Design review of a minibinder against a Paenibacillus IDEAL domain-containing protein

The starting design is a 91-residue minibinder that rests two helices and its first strand against the target, an IDEAL domain-containing protein from Paenibacillus. Nothing described here has been made or assayed, so structures and outcomes alike are predictions.

Target sequence: MEYRKLTIDEICRLEGFHEKIVVEKSVPLSGWFAGIMDIKLKDLSDGSIARLVRQNFHLKYVIPEAILRLSLNPLAGKHYEGELINAMNSVKNTFWENNSNVCKDIKKLLMKIENKEIDLPKDFNWYTEKEEQEFYEEVQKIITVLSTNLTN

Starting design: MSKYRYFFDDDFDEDDFDDDFDFDLDELDNILDAIDKVGEVLGVGLDEDEKKVTLYVKDPNGKKKILTFKTKDPLRVHRAALSNMRRRRKR

Predicted structure:
């Protein structure tokens, strides 16, 4: 099954969530999530993918999409360059433990990014050397987390 | 010491800024959305110890404001400010 072509609503149903999302005005996340239910995974913005990852929503479907996007652009994100990579730090260890093949896939990708084997967008320039250093330090930190989960 | 950083545009003049707004938003996503709407970021200060990011902005009406965000994730907010400044330079 090609997950990218599923809507968020279809993914919810596949994961056993048959109830409609209740939008509560005191919980902005509920309104955001309701707003993407009819959008296909492949059509979500990088920001929405990163937000799903940060919330640990539907990671079985979302992480493979994130890997694809990062393979095309290591700086994928909406609010800042690297937002999608940074979101990987929010993934619960239980996901990595139960999905070791996906964990290996993203680790392999991040190692390529660390080694500069994947080009950054043309015309992109870091504002400072510190900004660049922090990005690659974050990549290394995530690789370390993934490695730890693979040896457990 | 090493946690305190500022970055300003070349023609920055702090004396031009006369408004100061404090934000204590609980979730990173809300702060990131707010930064998308502030206008042009002309300078940013980061205080990692106080978990505070200060933005020097020119709003869409041209008014210069100081916006302060207290956040559990000051490095990500700081990066969003830098990204705003970068997007402005590409015009």
């Amino acid at each position: 099954m090609e997950y990218r072509k599923l809507t968020i609503d279809e993914i919810c149903r596949l994961e056993g969530f048959h109830e409609k999302i209740v939008v509560e005005k005191s919980v902005p996340l509920s309104g955001w999530f309701a707003g993407i239910m009819d959008i296909k995974l492949k059509d979500l913005s990088d920001g929405s993918i990163a937000r799903l990852v940060r919330q640990n929503f539907h990671l079985k479907y979302v992480i493979p999409e994130a890997i694809l996007r990062l393979s095309l652009n290591p700086l994928a994100g909406k609010h800042y360059e690297g937002e999608l990579i940074n979101a990987m730090n929010s993934v619960k260890n239980t996901f990595w433990e139960n999905n070791s093949n996906v964990c290996k896939d993203i680790k392999k990708l991040l190692m390529k990014i660390e080694n500069k084997e994947i080009d950054l967008p043309k015309d992109f320039n870091w504002y400072t050397e510190k900004e660049e250093q922090e990005f690659y330090e974050e990549v290394q930190k995530i690789i370390t987390v993934l490695s730890t989960n693979l040896t457990n | 010491m090493s946690k305190y950083r500022y970055f300003f545009d070349d023609d920055f003049d702090e004396d031009d800024f006369d408004d100061d707004f404090d934000f204590d938003l609980d979730e990173l996503d809300n702060i990131l959305d707010a930064i998308d709407k502030v206008g042009e970021v002309l300078g940013v200060g980061l205080d990692e110890d106080e978990k505070k990011v200060t933005l020097y902005v020119k709003d869409p009406n041209g008014k210069k404001k100081i916006l302060t965000f207290k956040t559990k994730d000051p490095l990500r907010v700081h990066r969003a400010a830098l990204s705003n400044m970068r997007r402005r330079r590409k015009r």

The binder's second helix supplies most of the interface. Its Arg76, Arg79, Ala80 and Ser83 gather around target Tyr80, while its Leu82, Met85 and Arg86 lie against target Tyr127. On the first helix, Asp29 pairs with target Arg51 and Arg54, and Leu32 and Asp33 meet target His79. The first strand reaches target Tyr127, Lys130 and Glu134. Each trial changes the best binder so far, called the parent sequence, and is judged against it.

Trial 1 makes p.Ala80Leu, enlarging a second-helix residue that sits against target Tyr80. The predicted outcome is a large loss of binding to the target. No reliable bound arrangement emerges, and one possible reason is that branched leucine fits poorly beside the tyrosine ring.

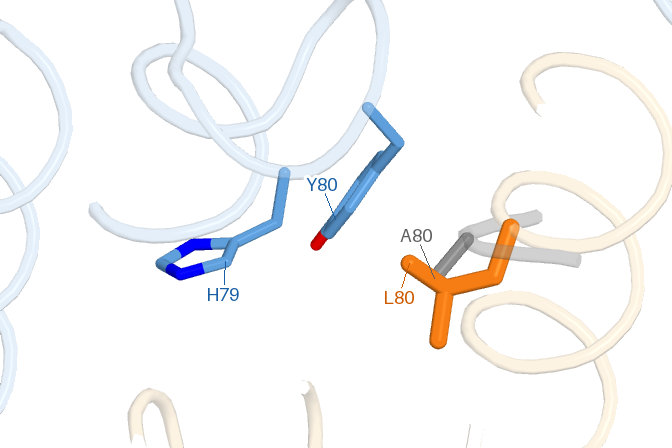
The p.Ala80Leu change, with the old side chain in gray, the new one in orange, and target His79 and Tyr80 in blue. Dashes in these pictures mark polar contacts in a single prediction; the text follows the consensus of the predictions, so the two can differ.

Trial 2 makes p.Asp9Ser at a loop position with no lasting target contact. This change is likely a wash. Serine also stays free of the target, which suggests that the negative charge here matters little.

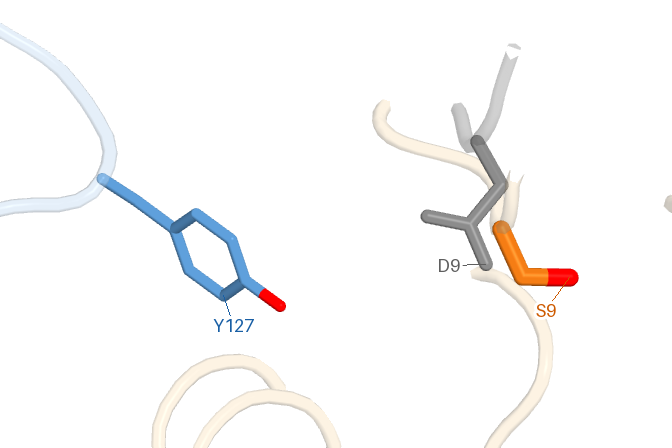
The p.Asp9Ser change, shown with target Tyr127.

Trial 3 combines p.Glu27Asp + p.Arg79Ile + p.Ala80Glu. Binder Glu27 is a loop residue without a steady partner, while Arg79 and Ala80 both touch target Tyr80. Calculations indicate that the combination strongly disfavors complex formation. The binder cannot be placed with confidence. Losing arginine's long side chain or setting a carboxylate beside the ring could be responsible, but neither is tested alone.

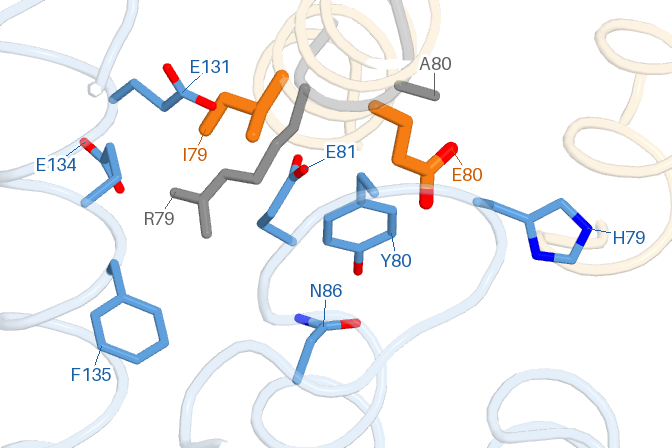
The p.Arg79Ile + p.Ala80Glu changes among target residues including His79, Tyr80, Glu81 and Asn86.

Trial 4 makes p.Leu28Lys in the first helix, where leucine grazes target Arg54. If it is introduced, the predicted verdict for binding is impairment, so the starting design remains the parent sequence. The resulting complex is uncertain, though lysine may be repelled by target Arg51 and Arg54.

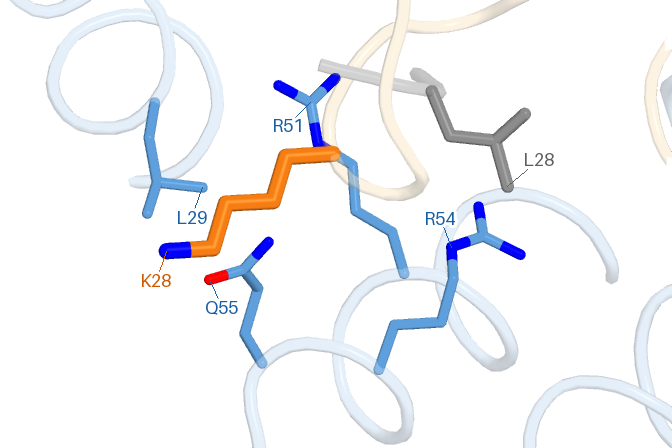
The p.Leu28Lys variant laid onto the parent sequence's pose, with target Leu29, Arg51, Arg54 and Gln55.

Trial 5 makes p.Arg76Gln. This second-helix arginine lies against target Tyr80 and Asn86, hydrogen-bonds to that asparagine and forms a salt bridge with target Glu138. Introduce glutamine and what you get is an improvement in predicted binding, and the change is carried forward. Gln76 still touches target Tyr80 and Asn86 but loses the hydrogen bond and salt bridge, so the contacts alone do not explain the gain. A shorter, neutral side chain may simply be easier to accommodate.

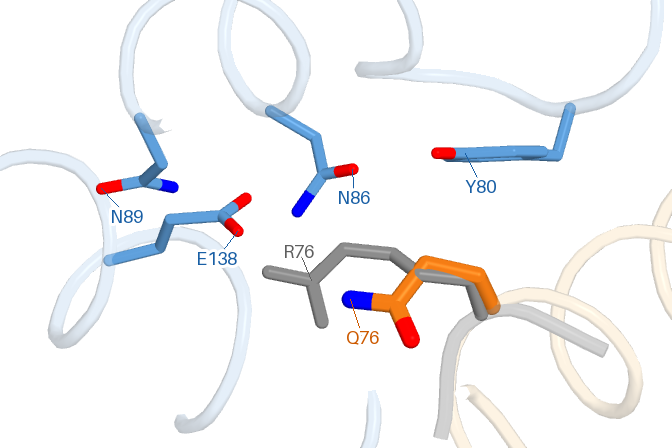
The p.Arg76Gln change beside target Tyr80, Asn86, Asn89 and Glu138.

Trial 6 combines p.Tyr6Gln + p.Leu75Ile + p.Ala80Met. Binder Tyr6, on the first strand, has no steady contact. On the second helix, Leu75 brushes target Glu134, and Ala80 now only skims target His79 and Tyr80. In summary, predicted binding moves in no clear direction, and the parent sequence stays. Ile75 remains marginal, but Met80 settles against target His79 and Tyr80, perhaps because an unbranched, flexible chain can adapt where leucine cannot. Binder Gln76 gains hydrogen bonds to target Tyr80 and Asn86, and binder Leu82 meets target Glu131, while binder Leu32 leaves target Tyr80.

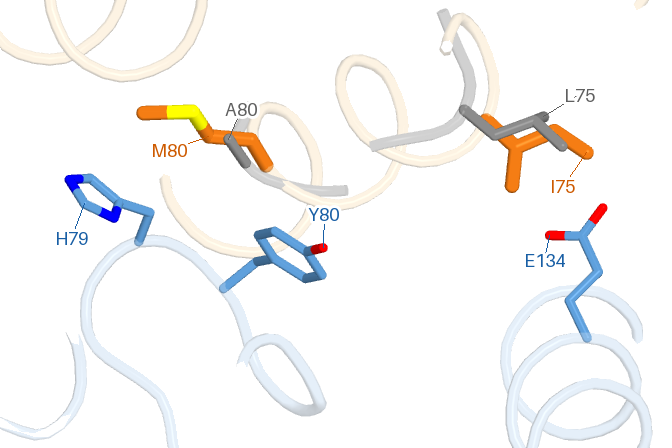
The p.Leu75Ile + p.Ala80Met changes with target His79, Tyr80 and Glu134.

Trial 7 combines p.Leu32Val + p.Ser83Lys + p.Arg89Phe, all in helices. Binder Leu32 touches target His79 and Tyr80, Ser83 touches target Tyr80 and hydrogen-bonds to target Glu81, and Arg89 rests on target Tyr127. The predicted outcome is a large loss of binding. No dependable complex is found. Valine may fall short of the target loop, or lysine may crowd it, though the effects cannot be separated.

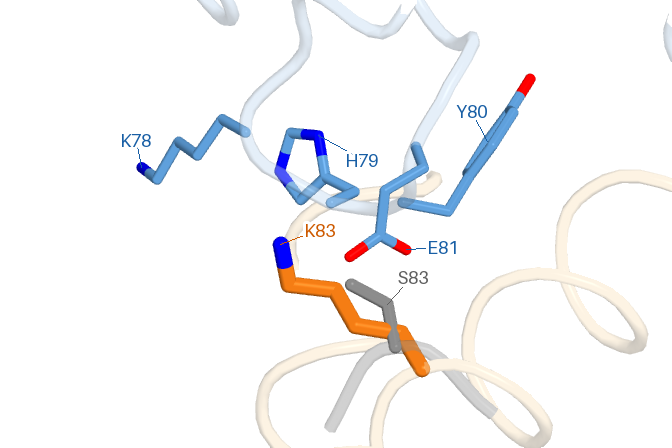
The p.Ser83Lys change beside target Lys78, His79, Tyr80 and Glu81.

Trial 8 makes p.Tyr6Gln alone, replacing the first-strand tyrosine that has no steady partner. It is likely a wash and is not kept. Glutamine finds no partner either, which probably explains the indifference.

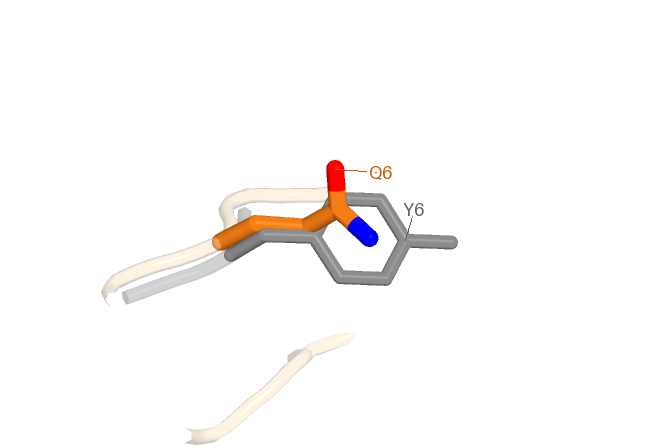
The p.Tyr6Gln change, with no target residue near enough to draw.

Trial 9 makes p.Phe8Asp in the loop after the first strand, where phenylalanine makes no lasting target contact. Calculations indicate that it disfavors complex formation. Asp8 hydrogen-bonds to target Tyr127, but binder Phe7 loses that ring, and binder Arg5 loses both its contact with target Lys130 and its salt bridge to target Glu134. The strand seems to give up its hold without enough in return.

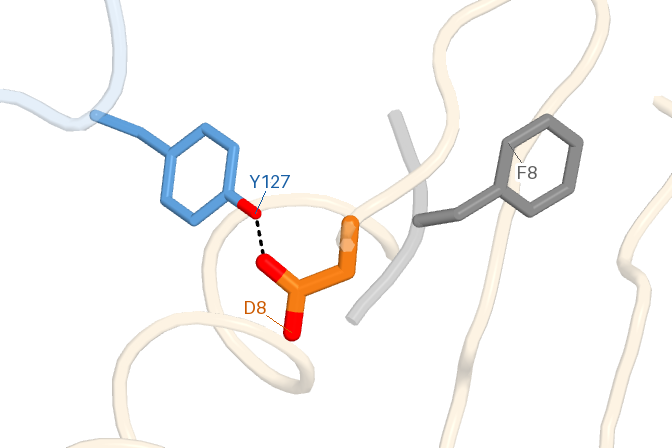
The p.Phe8Asp change beside target Tyr127.

Trial 10 combines p.Tyr6Gln + p.Asn30Asp + p.Asn61Lys + p.Ala80Met. Binder Tyr6 and loop residue Asn61 lack steady contacts, first-helix Asn30 grazes target Pro28 and Arg51, and Ala80 skims target His79 and Tyr80. If these changes are introduced, the predicted verdict is improvement, and all four enter the parent sequence. Met80 lies against target His79 and Tyr80, while the other new residues have no steady partners. Again binder Leu82 gains target Glu131 and binder Leu32 loses target Tyr80. Trial 6 shows these same shifts without benefit, so the difference may lie in binder Asp30, Lys61 or the retained Leu75.

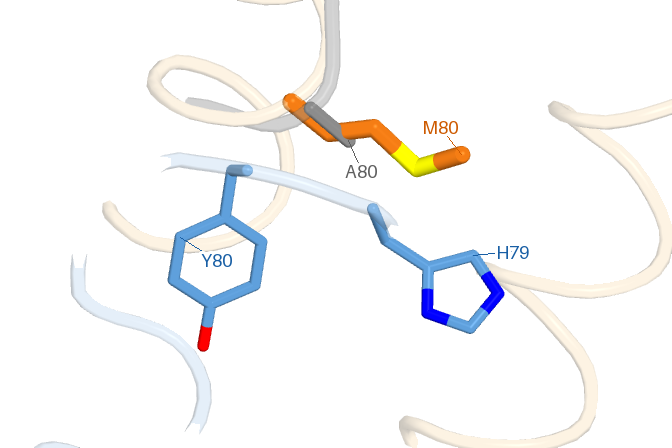
The p.Ala80Met change with target His79 and Tyr80.

Trial 11 combines p.Arg5Leu + p.Gln76Arg + p.Arg87Lys. Binder Arg5 touches target Lys130 and pairs with target Glu134, Gln76 lies against target Tyr80 and Asn86, and second-helix Arg87 brushes target Lys78 and His79. Introduce these and what you get is a steep decline in predicted binding. Leu5 disengages, Arg76 regains target Glu138 but leaves target Asn86, and Lys87 hydrogen-bonds to the backbone of target Lys78. Among other shifts, binder Glu48 gains a salt bridge to target Lys130, while binder Met80 leaves target His79. The arginine's return probably contributes, given trial 5, although the loss at binder position 5 may also count.

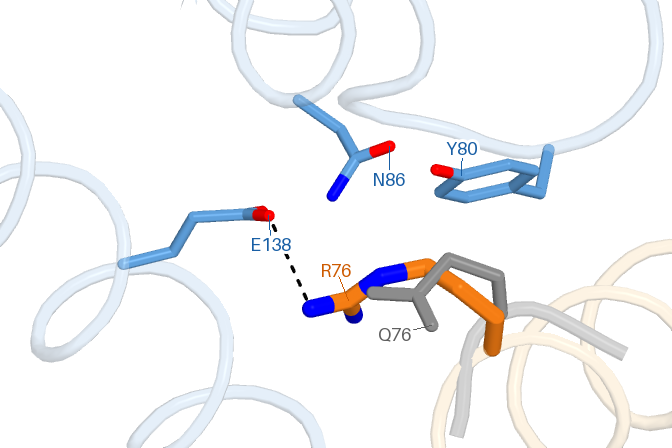
The p.Gln76Arg change with target Tyr80, Asn86 and Glu138.

Trial 12 combines p.Phe8Asp + p.Leu25Ile + p.Gly45Val, in a loop, the second strand and the third strand respectively. None of the old residues holds the target. In summary, the direction of predicted binding is upward, and all three changes are kept. The new residues make no steady contacts either. Binder Arg5 and Phe7 disengage as in trial 9, but now binder Tyr4 meets target Lys130 and binder Gln6 meets target Tyr127 and Thr128. Isoleucine and valine suit strands and may support this rearrangement, as may the glutamine already at position 6, but no single change can be credited.

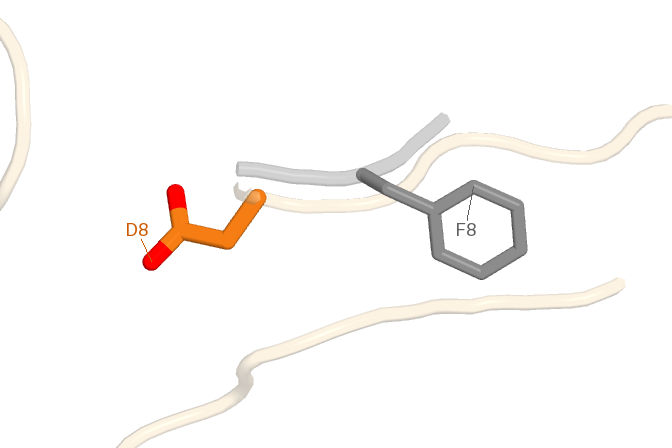
The p.Phe8Asp change, with no target residue close enough to show.

Trial 13 combines p.Asp29Trp + p.Arg79Asn + p.Arg86Leu. Binder Asp29 pairs with target Arg51 and Arg54 and hydrogen-bonds to target Gln55. Binder Arg79 engages the target's Tyr80, Glu138 and Glu81 backbone, while binder Arg86 engages the target's Glu81, Glu131, Phe124 and Asn125 backbone. The predicted outcome is a large loss of binding. No trustworthy placement remains, plausibly because each change removes a charge that complements the target.

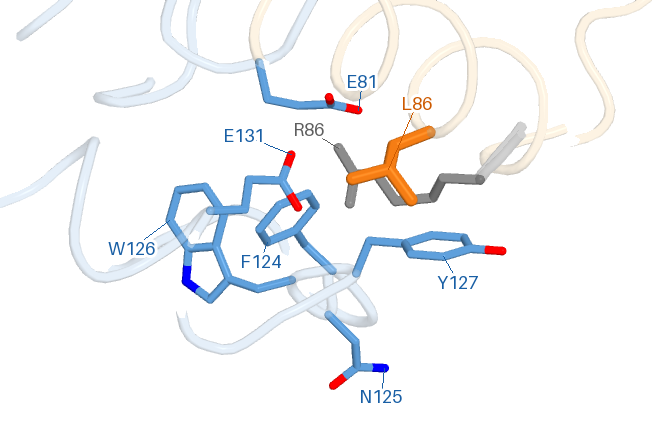
The p.Arg86Leu change laid onto the parent sequence's pose, with target residues including Glu81, Phe124, Asn125 and Glu131.

Trial 14 combines p.Leu46Tyr + p.Leu82Arg + p.Arg87Gly. Binder Leu46, on the third strand, grazes target Lys130, Leu82 rests on target Tyr127 and Glu131, and Arg87 brushes target Lys78 and His79. The set is likely a major setback. Arg82 keeps target Glu131 and pairs with target Glu134 but leaves target Tyr127, while Tyr46 and Gly87 have no steady contacts. Binder Gln76 gains a hydrogen bond to target Tyr80, yet binder Tyr4 and Glu48 lose target Lys130, and binder Gln6 loses target Thr128. A salt bridge may be poor compensation for nonpolar contact, and glycine may weaken the helix.

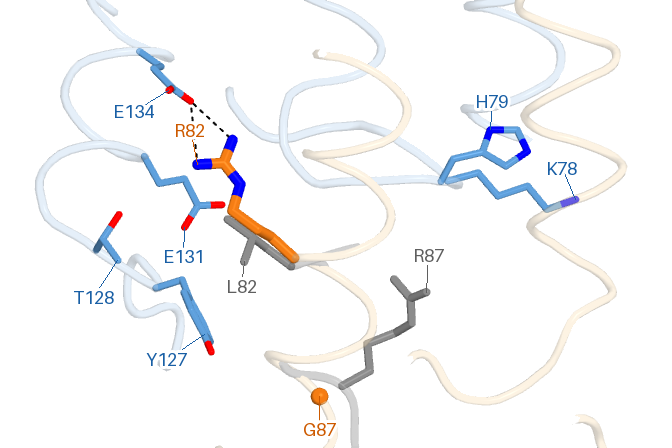
The p.Leu82Arg + p.Arg87Gly changes with target residues including His79, Tyr127, Glu131 and Glu134.

Trial 15 combines p.Phe7Tyr + p.Leu28Phe + p.Gln76Glu. Binder Phe7 skims target Tyr127, Leu28 skims target Arg54 and Asn86, and Gln76 lies against target Tyr80 and Asn86. Calculations indicate that the set strongly disfavors complex formation. Tyr7 stays marginal, Phe28 settles on target Arg54, and binder Met80 leaves target His79. Glu76 keeps glutamine's contacts and hydrogen-bonds to target Tyr80, but sits near target Glu138. Repulsion between these acids is a plausible cause, though it is not isolated.

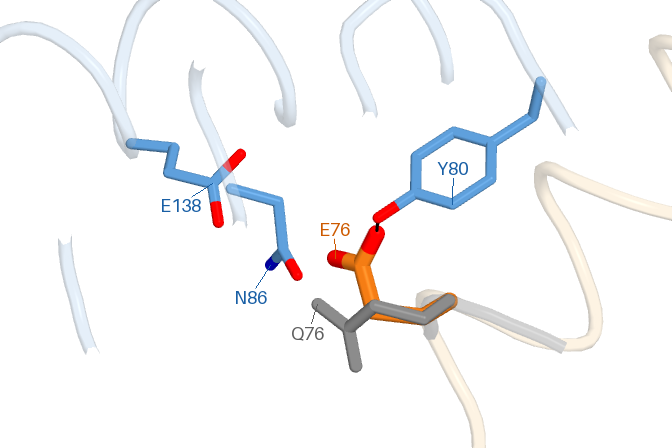
The p.Gln76Glu change beside target Tyr80, Asn86 and Glu138.

The best design overall comes from trial 12 and carries p.Tyr6Gln + p.Phe8Asp + p.Leu25Ile + p.Asn30Asp + p.Gly45Val + p.Asn61Lys + p.Arg76Gln + p.Ala80Met. It is predicted to be far better than the start, with a confidently modelled interface.

Final design: MSKYRQFDDDDFDEDDFDDDFDFDIDELDDILDAIDKVGEVLGVVLDEDEKKVTLYVKDPKGKKKILTFKTKDPLQVHRMALSNMRRRRKR

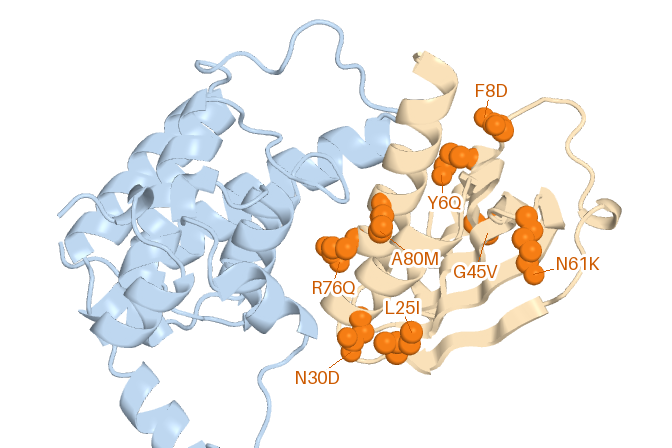
The final complex, with the target in pale blue, the binder in pale orange and side chains that differ from the start as orange spheres.

The predictions favor a binder helix that spans target Tyr80 and Tyr127. Around target His79 and Tyr80, it carries neutral Gln76, long, basic Arg79 and small, polar Ser83, with alanine or flexible methionine at position 80. Against target Tyr127 it presents nonpolar Leu82 and Met85. Complementary charges surround these contacts: binder Asp29 and Asp33 face the target's Arg51 and Arg54 patch, binder Arg79 meets target Glu138, binder Arg86 meets target Glu81 and Glu131, and binder Glu48 meets target Lys130. Binder Leu32 and Asp36 hold target His79, while binder Tyr4 and Gln6 cover target Lys130, Tyr127 and Thr128, perhaps helped by strand-favoring residues away from the interface.

Taken singly, the predictions disfavor leucine at binder position 80, lysine at 28 and arginine at 76, and they accept aspartate at 8 only alongside other changes. Combined trials caution, less specifically, against acids at 76 or 80, long basic residues at 82 or 83, glycine in the second helix, and removing the charges at 29, 79 and 86. An added salt bridge or hydrogen bond is not by itself a sign of better predicted binding.